# Side-chain substitutions in a minibinder against a GNAT acetyltransferase

The target was an N-acetylglutamate synthase-like GNAT family acetyltransferase from Paenibacillus.

Target sequence: MKDFQVELWLREARMEDSVLVTKLIRESFQAQAQQLGLTEAEYPHYVAFEREKDSRERIIDTTVVVLYHLSNVPIGTIGYYAEGNNGIIERLAILPAYRGRSYGKELLQSAENDLFAVHDCQTVSISIAACFEKLQRYYESMKYVAIEKKKYPSLPFEVLHMQKTLDSWRRFYE

Starting minibinder: MGRAQYEVLRALRAADVEVDNEYFRGPDADIHLLTAETREGPRLYVFYYPRGADPDDEEAFVFPL

Folding the sequences together gives this model.
């Protein structure tokens, strides 16, 4: 009988995971906040400054998934929900030490599969700071297409909205 | 996700069944565990994907809990 060894484990977050989810998000987005010159005092609602209360609300109101390495080391998280036929993915986070190993792809694909296959979404949307060209190229390699740039009064940077269609995803299953 | 898993998920969603999902990646295979609260009681669905095999030929199992 073969032993099954776990490299990665993904599961939905529960309320007791709220502190962990907050920590994963804050640590993962710290470099982006520094690059944008943002402080928590000035921009408390920017993703890098997520509070435990915010994580609890997301766990209750949406789907949050945690990624573990070797079954017991939490290394990343993702959040998502459906609004009608459009899925929204947010807060894709991988701890800096674990980047560059396609672990973010695992989280992203898990969310996309649920949104497209189970929630019957026609499109899935994400948003990033428009100035992060490497991050844009990452999502383009995952078949997201830039839709629009928008400036919001509450943010000191343009936001790039990107979208993936059911057709782009469906070719894998047809 | 393979064909068997996709069909089960759609059937459970159509029946408004609550599903809890887990995914495990290992060197020799991937495993998906779906715990579903069906009208006949809780069920565990297991979808086993050997590394390198066609996902549509996944091994599927169901167990009452």
């Amino acid at each position: 009988m073969k032993d099954f060894q776990v490299e990665l484990w993904l599961r939905e977050a529960r309320m007791e995971d709220s502190v962990l989810v907050t920590k994963l998000i804050r640590e993962s987005f710290q470099a982006q906040a520094q690059q944008l010159g943002l402080t928590e005092a000035e921009y408390p609602h920017y993703v890098a400054f997520e509070r435990e209360k915010d994580s609890r609300e997301r766990i209750i109101d949406t789907t949050v998934v945690v990624l573990y390495h070797l079954s017991n080391v939490p290394i990343g998280t993702i959040g998502y929900y459906a609004e009608g036929n459009n899925g929204i993915i947010e807060r894709l986070a991988i701890l800096p030490a674990y980047r560059g190993r396609s672990y973010g792809k695992e989280l992203l694909q898990s969310a996309e599969n649920d949104l497209f296959a189970v929630h019957d979404c026609q499109t899935v949307s994400i948003s990033i700071a428009a100035c992060f060209e490497k991050l844009q190229r990452y999502y383009e390699s995952m078949k997201y297409v830039a839709i629009e740039k928008k400036k919001y009064p509450s943010l000191p940077f343009e936001v790039l909205h990107m979208q993936k269609t059911l057709d782009s995803w469906r070719r894998f299953y047809e | 996700m393979g064909r068997a898993q996709y069909e089960v998920l759609r059937a459970l969603r159509a029946a408004d069944v609550e599903v809890d999902n887990e995914y495990f990646r290992g060197p020799d295979a991937d495993i998906h565990l779906l715990t579903a609260e069906t009208r006949e009681g809780p069920r565990l669905y297991v979808f086993y994907y050997p590394r390198g095999a066609d996902p549509d030929d996944e091994e599927a199992f169901v167990f009452p809990l």

All structures and changes in binding described here were computed, and none was checked by experiment.

## Round 1: D20K/A29L

The pair D20K/A29L ranked lower than the starting design. In the binder's first strand, Lys20 removed the like-charge pairing of Asp20 with target Glu12 but hardly reached that residue. Leu29, in the second strand, packed against target Phe4. These seemingly favorable contacts did not explain the decline.

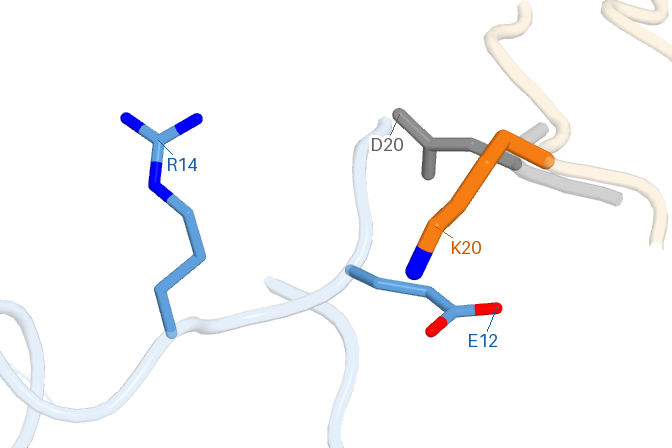
D20K beside target Glu12 and Arg14, with the old side chain gray, the new one orange and target residues blue. Each close-up shows one of several predicted models, with close polar atoms joined by dashes; the text goes by what most predictions agree on, which may be fewer bonds.

## Round 2: R25Y

R25Y was predicted to be harmless, though it offered no gain and was not kept. Binder Arg25 had formed salt bridges with target Glu7 and Glu106. Tyrosine gave these up, retained the backbone hydrogen bonds to target Glu7 and Leu8, and lay against Leu8 and Leu10. Nonpolar packing may have offset the lost charge pairing.

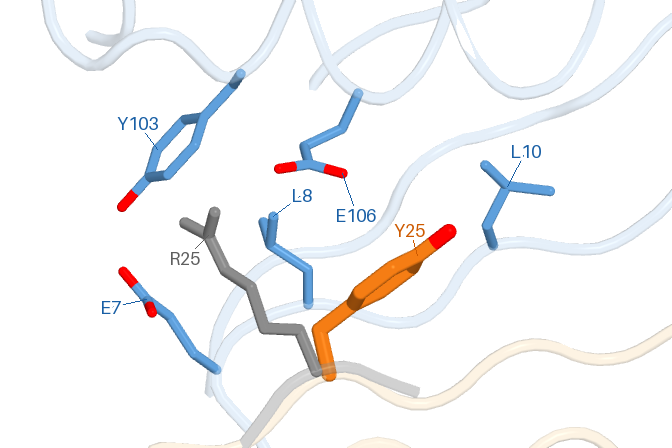
R25Y among target Glu7, Leu8, Leu10 and Glu106.

## Round 3: R3Q/R25Q

R3Q/R25Q was predicted to weaken binding greatly. The variant could not be placed reliably on the target. Binder Arg3, in the first helix, had made no lasting contact, so suspicion fell on position 25, where glutamine offered neither arginine's charge nor tyrosine's ring.

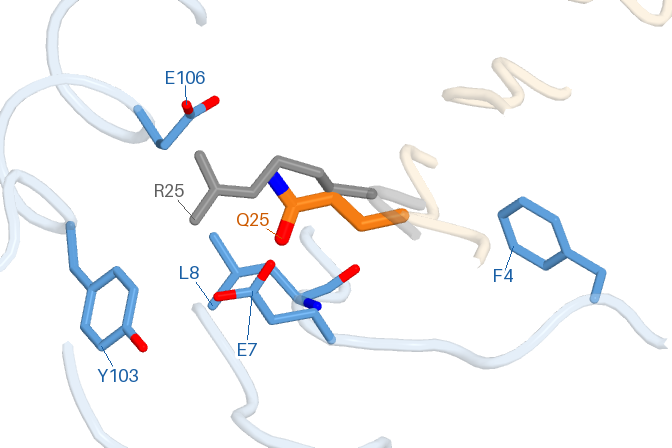
R25Q overlaid on the earlier pose, near target Glu7, Leu8 and Glu106.

## Round 4: L9N/R25K

With L9N/R25K, the design ranked about level with the current lead, which stayed in place. Asn9 in the binder's helix touched target Val118, as leucine had. Lys25 preserved the backbone pairing and the salt bridge to target Glu106, suggesting that the bridge to Glu7 was dispensable.

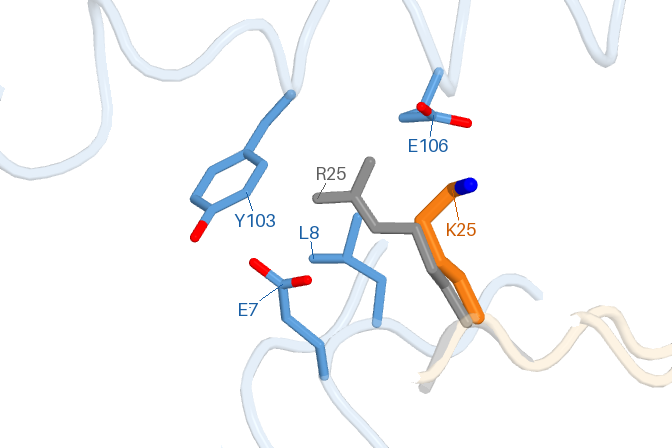
R25K with target Glu7, Leu8, Tyr103 and Glu106.

## Round 5: E22R

The single substitution E22R was predicted to be very harmful. Glu22, in the binder's first strand, had hydrogen-bonded to target Trp9, and with arginine no dependable complex emerged. A carboxylate can accept a hydrogen bond from tryptophan, whereas arginine cannot and might also have been repelled by nearby target Arg11.

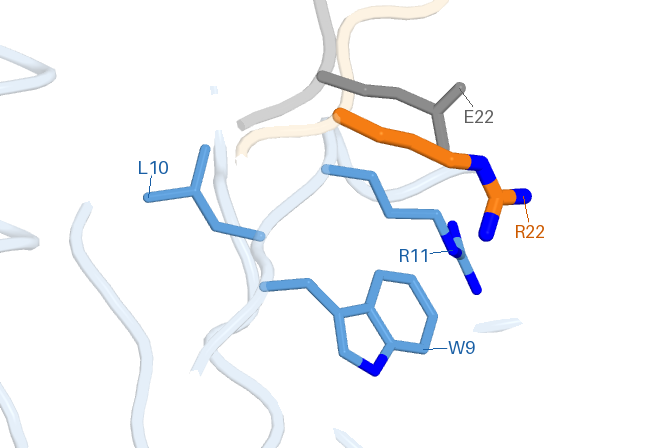
E22R beside target Trp9, Leu10 and Arg11.

## Round 6: Y23I/A29Y

Y23I/A29Y ranked far lower, and its placement was uncertain. Binder Tyr23 had paired with the backbone of target Leu10, packed against that residue and hydrogen-bonded to Glu106. Losing its ring and hydroxyl could have been responsible, as could adding a bulky Tyr29 near target Phe4.

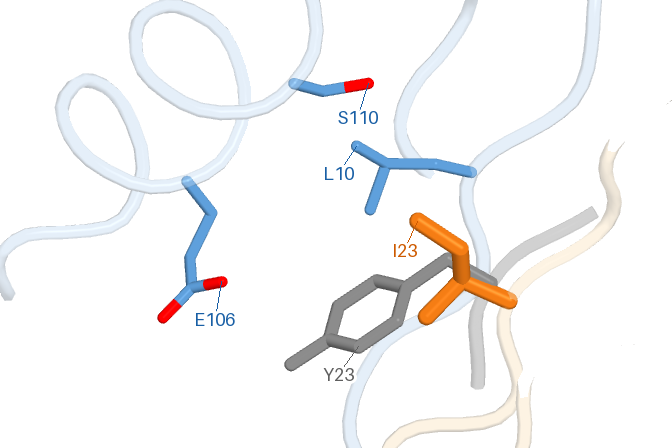
Y23I overlaid on the earlier pose, near target Leu10, Glu106 and Ser110.

## Round 7: N21S/E22I

Together, N21S/E22I were predicted to weaken binding sharply, leaving no clear bound arrangement. Binder Asn21 had only grazed the target strand, while isoleucine could not reproduce Glu22's hydrogen bond to target Trp9. Position 22 was therefore the likelier cause.

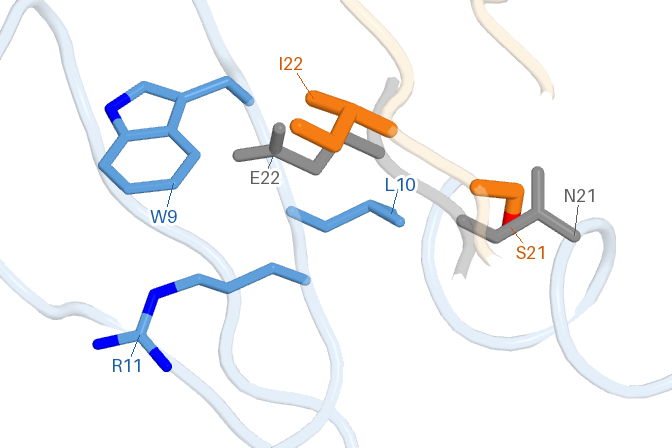
N21S/E22I beside target Trp9, Leu10 and Arg11.

## Round 8: R25Q/I31V

R25Q/I31V ranked far below the current lead. Glutamine at binder position 25 again accompanied an unreliable pose, although shortening Ile31 may also have loosened the second strand's contact with target Phe4.

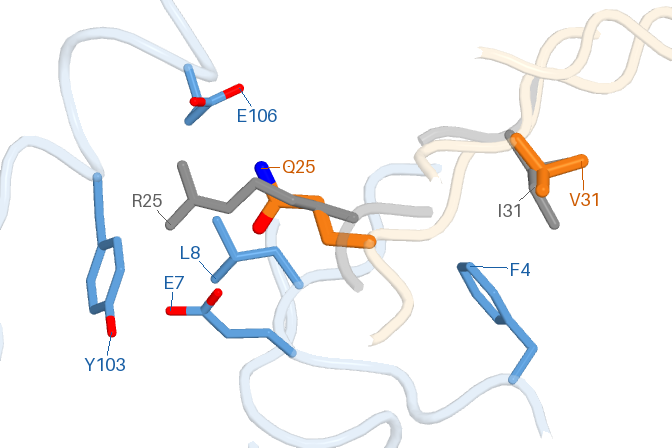
R25Q/I31V overlaid on the earlier pose, near target Phe4, Glu7 and Glu106.

## Round 9: E22R/I31S

E22R/I31S was predicted to be severely harmful, and no trustworthy complex was obtained. E22R had done as much alone, so the cost of replacing binder Ile31 with a small polar serine beside target Phe4 remained unknown.

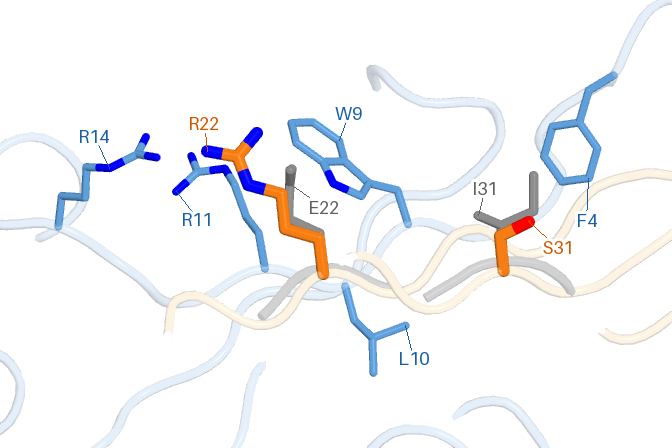
E22R/I31S overlaid on the earlier pose, near target Phe4, Trp9 and Arg11.

## Round 10: M1E/L9M

The M1E/L9M variant ranked much lower and had no settled position on the target. Binder Met1 had rested against target Asn113, and Leu9 against Val118. Because position 9 had tolerated asparagine, the new negative charge at the binder's N-terminus seemed the more probable problem.

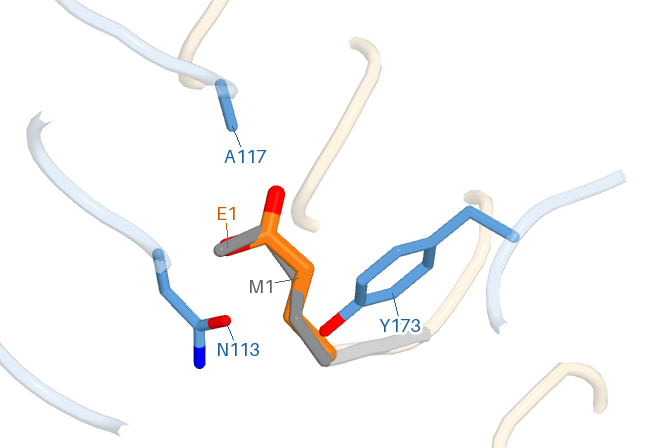
M1E overlaid on the earlier pose, near target Asn113, Ala117 and Tyr173.

## Round 11: L9K/D20Y

L9K/D20Y was predicted to strengthen binding and became the current lead. Where binder Asp20 had faced a like charge, Tyr20 packed against target Glu12 and Arg14 and hydrogen-bonded to the Glu12 backbone. Binder Asn21 also gained backbone pairing with Glu12, while Lys9 maintained contact with target Val118. The longer strand pairing plausibly outweighed losses elsewhere, including binder Arg25's bridge to target Glu7, but neither substitution was tested alone.

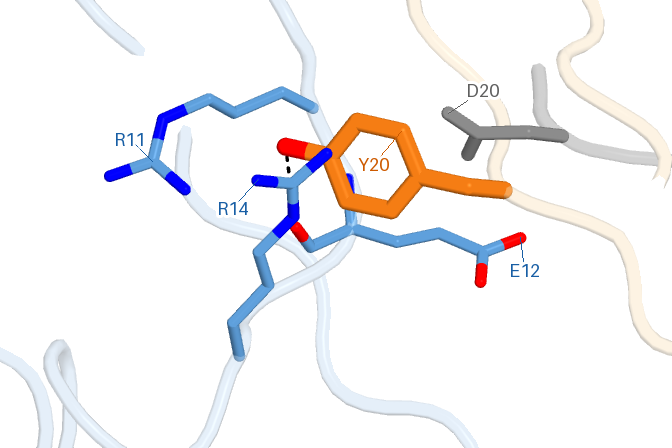
D20Y with target Arg11, Glu12 and Arg14.

## Round 12: N21H

Adding N21H ranked higher still, and it was carried forward. Histidine kept the backbone pairing and packing with target Glu12 but lost asparagine's side-chain hydrogen bond. The benefit may have been indirect: binder Tyr6 gained packing against target Asn113 and Val118, and binder Lys9 formed a salt bridge with Glu12.

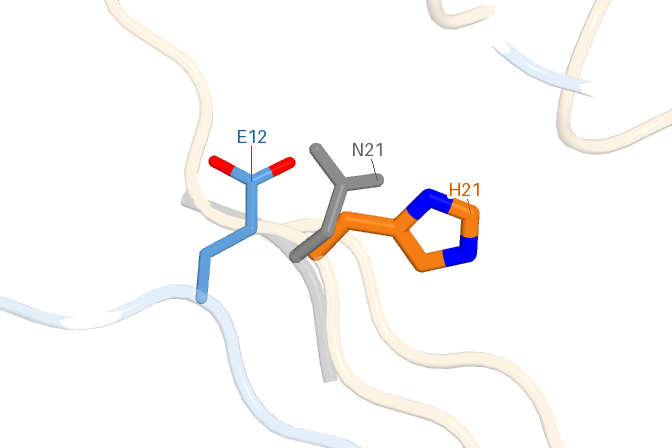
N21H beside target Glu12.

## Round 13: Y6R/E22D

Y6R/E22D was predicted to be helpful, making this variant the current lead. The shorter Asp22 retained the hydrogen bond to target Trp9 and exchanged packing against Arg11 for a salt bridge with Arg14. In the binder's helix, Arg6 touched target Ala117 but lost tyrosine's contacts with Asn113 and Val118. The new salt bridge offered a plausible explanation, although the two effects were not separated.

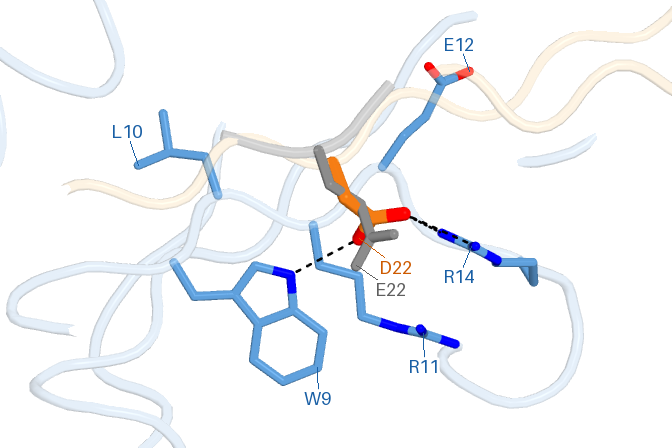
E22D among target Trp9, Arg11 and Arg14.

## Round 14: K9L/Y23V

K9L/Y23V was predicted to weaken binding greatly, with no convincing pose. Restoring binder Leu9 removed the charge that by then paired with target Asp114, and Val23 offered less surface than tyrosine for covering target Leu10. As in round 6, a branched aliphatic residue at position 23 fared badly, but again with a second substitution present.

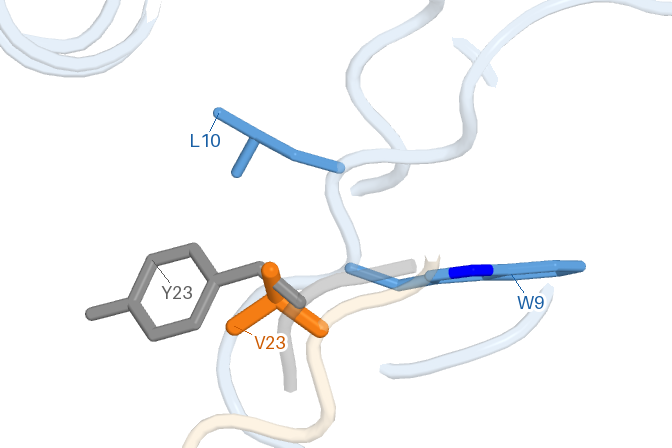
Y23V overlaid on the earlier pose, near target Trp9 and Leu10.

## Round 15: R13K/A29Q

R13K/A29Q ranked lower. Arg13 in the binder's helix had packed against and hydrogen-bonded to target His119, whereas lysine touched Val118 instead. Binder Gln29 gained packing against target Phe4. Losing His119 may have mattered, though every variant that enlarged Ala29 had also declined.

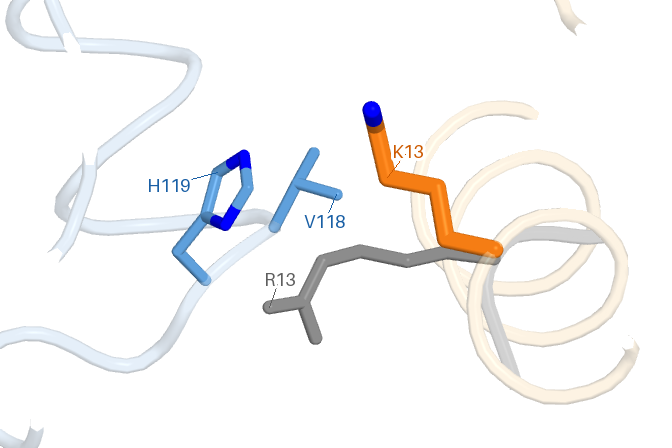
R13K beside target Val118 and His119.

## Round 16: R10T/R25Y

The combination R10T/R25Y was predicted to be very harmful. Binder Arg10 had hydrogen-bonded to the backbone of target Ala117, packed against Val118 and formed a salt bridge with Asp120; the short threonine scarcely reached this patch. Tyr25 kept its backbone pairing but lost the bridge to target Glu106. R25Y alone had been harmless in the starting design, which pointed toward R10T.

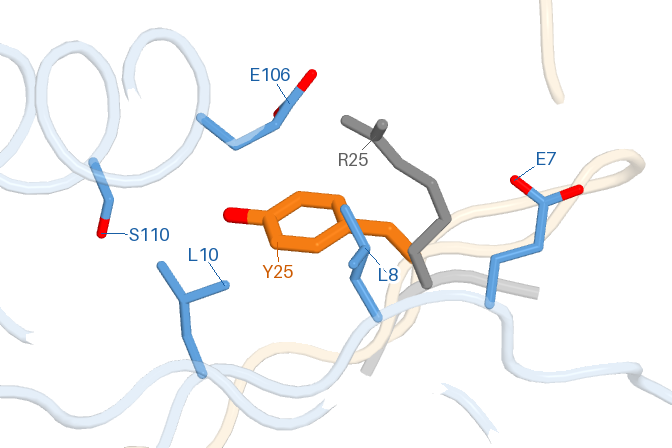
R25Y among target Glu7, Leu8, Leu10 and Glu106.

## Round 17: V19A/R25Q

V19A/R25Q ranked far lower and could not be positioned with confidence. Binder Val19 had made only glancing contact with target Glu12. All three variants containing Gln25 had now lost a clear pose, implicating glutamine without isolating it.

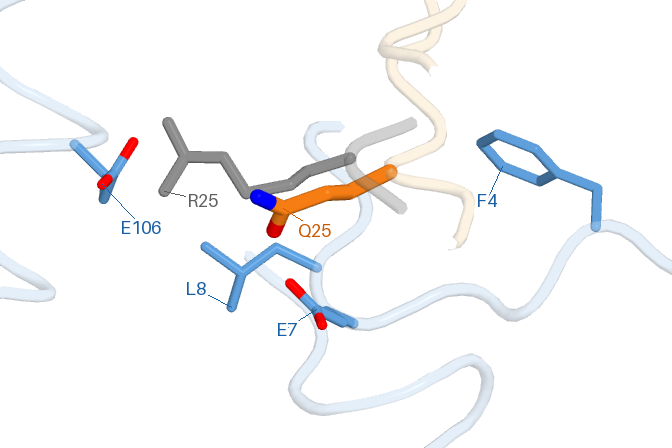
R25Q overlaid on the earlier pose, near target Glu7, Leu8 and Glu106.

## Round 18: V19H/F24I

V19H/F24I was predicted to leave binding about unchanged and was not adopted. Binder His19 stayed at the fringe near target Glu12. Ile24 covered target Phe4, Val6 and Trp9 as phenylalanine had, suggesting that this hydrophobic patch did not require an aromatic partner.

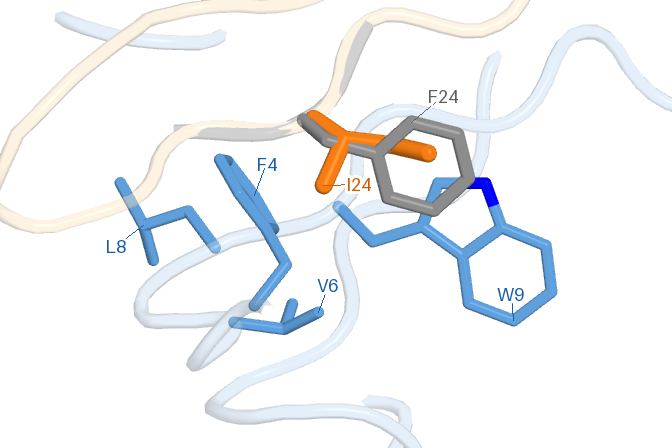
F24I among target Phe4, Val6, Leu8 and Trp9.

## Round 19: H21A/D22R

H21A/D22R was predicted to weaken binding substantially. Binder Ala21 lost the backbone pairing with target Glu12, and Arg22 lost both the hydrogen bond to target Trp9 and the salt bridge to Arg14. Consistent with round 5, a positive charge seemed poorly suited to a site near the target's arginines.

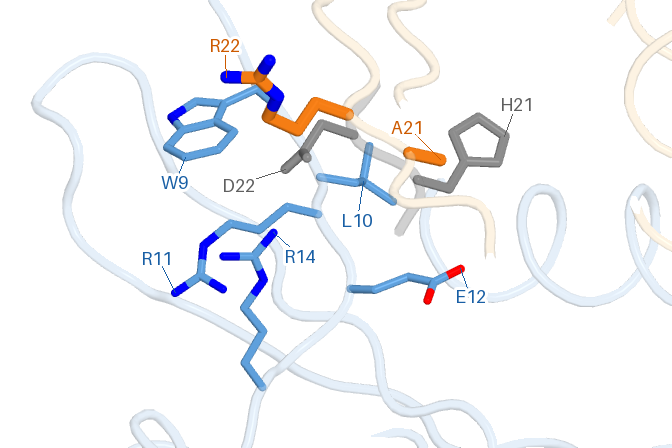
H21A/D22R beside target Trp9, Arg11, Glu12 and Arg14.

## What the predictions favor

The best design came from round 13. It carried Y6R/L9K/D20Y/N21H/E22D, ranked far higher than the start and had a confidently modelled interface.

Final sequence: MGRAQREVKRALRAADVEVYHDYFRGPDADIHLLTAETREGPRLYVFYYPRGADPDDEEAFVFPL

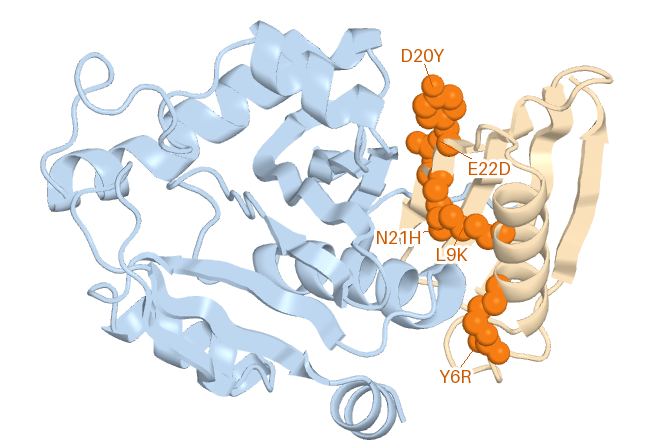
The final complex, with the target pale blue, the binder pale orange and the substituted side chains as orange spheres.

The predictions favored a binder strand paired with the target's Glu7 to Glu12 strand through the backbones of binder positions 21, 23 and 25. The best arrangement had tyrosine at 20, histidine at 21 and an acid at 22, where aspartate reached both target Trp9 and Arg14. Binder Tyr23 covered target Leu10, while Ile31 and either phenylalanine or isoleucine at 24 met the hydrophobic patch around target Phe4. Position 25 accepted arginine, lysine or, in the starting design, tyrosine.

On the binder's helix, the predictions favored long, basic side chains: Lys9, Arg10 and Arg13 engaged target Asp114, Asp120 and His119, respectively. Binder Met1 added packing against target Asn113 and Val118.

The clearest thing to avoid in the binder was arginine at 22, followed by glutamine at 25. Paired substitutions also argued, less directly, against isoleucine at 22, shortening Arg10, replacing Tyr23 with an aliphatic residue, enlarging Ala29 or placing an acid at position 1.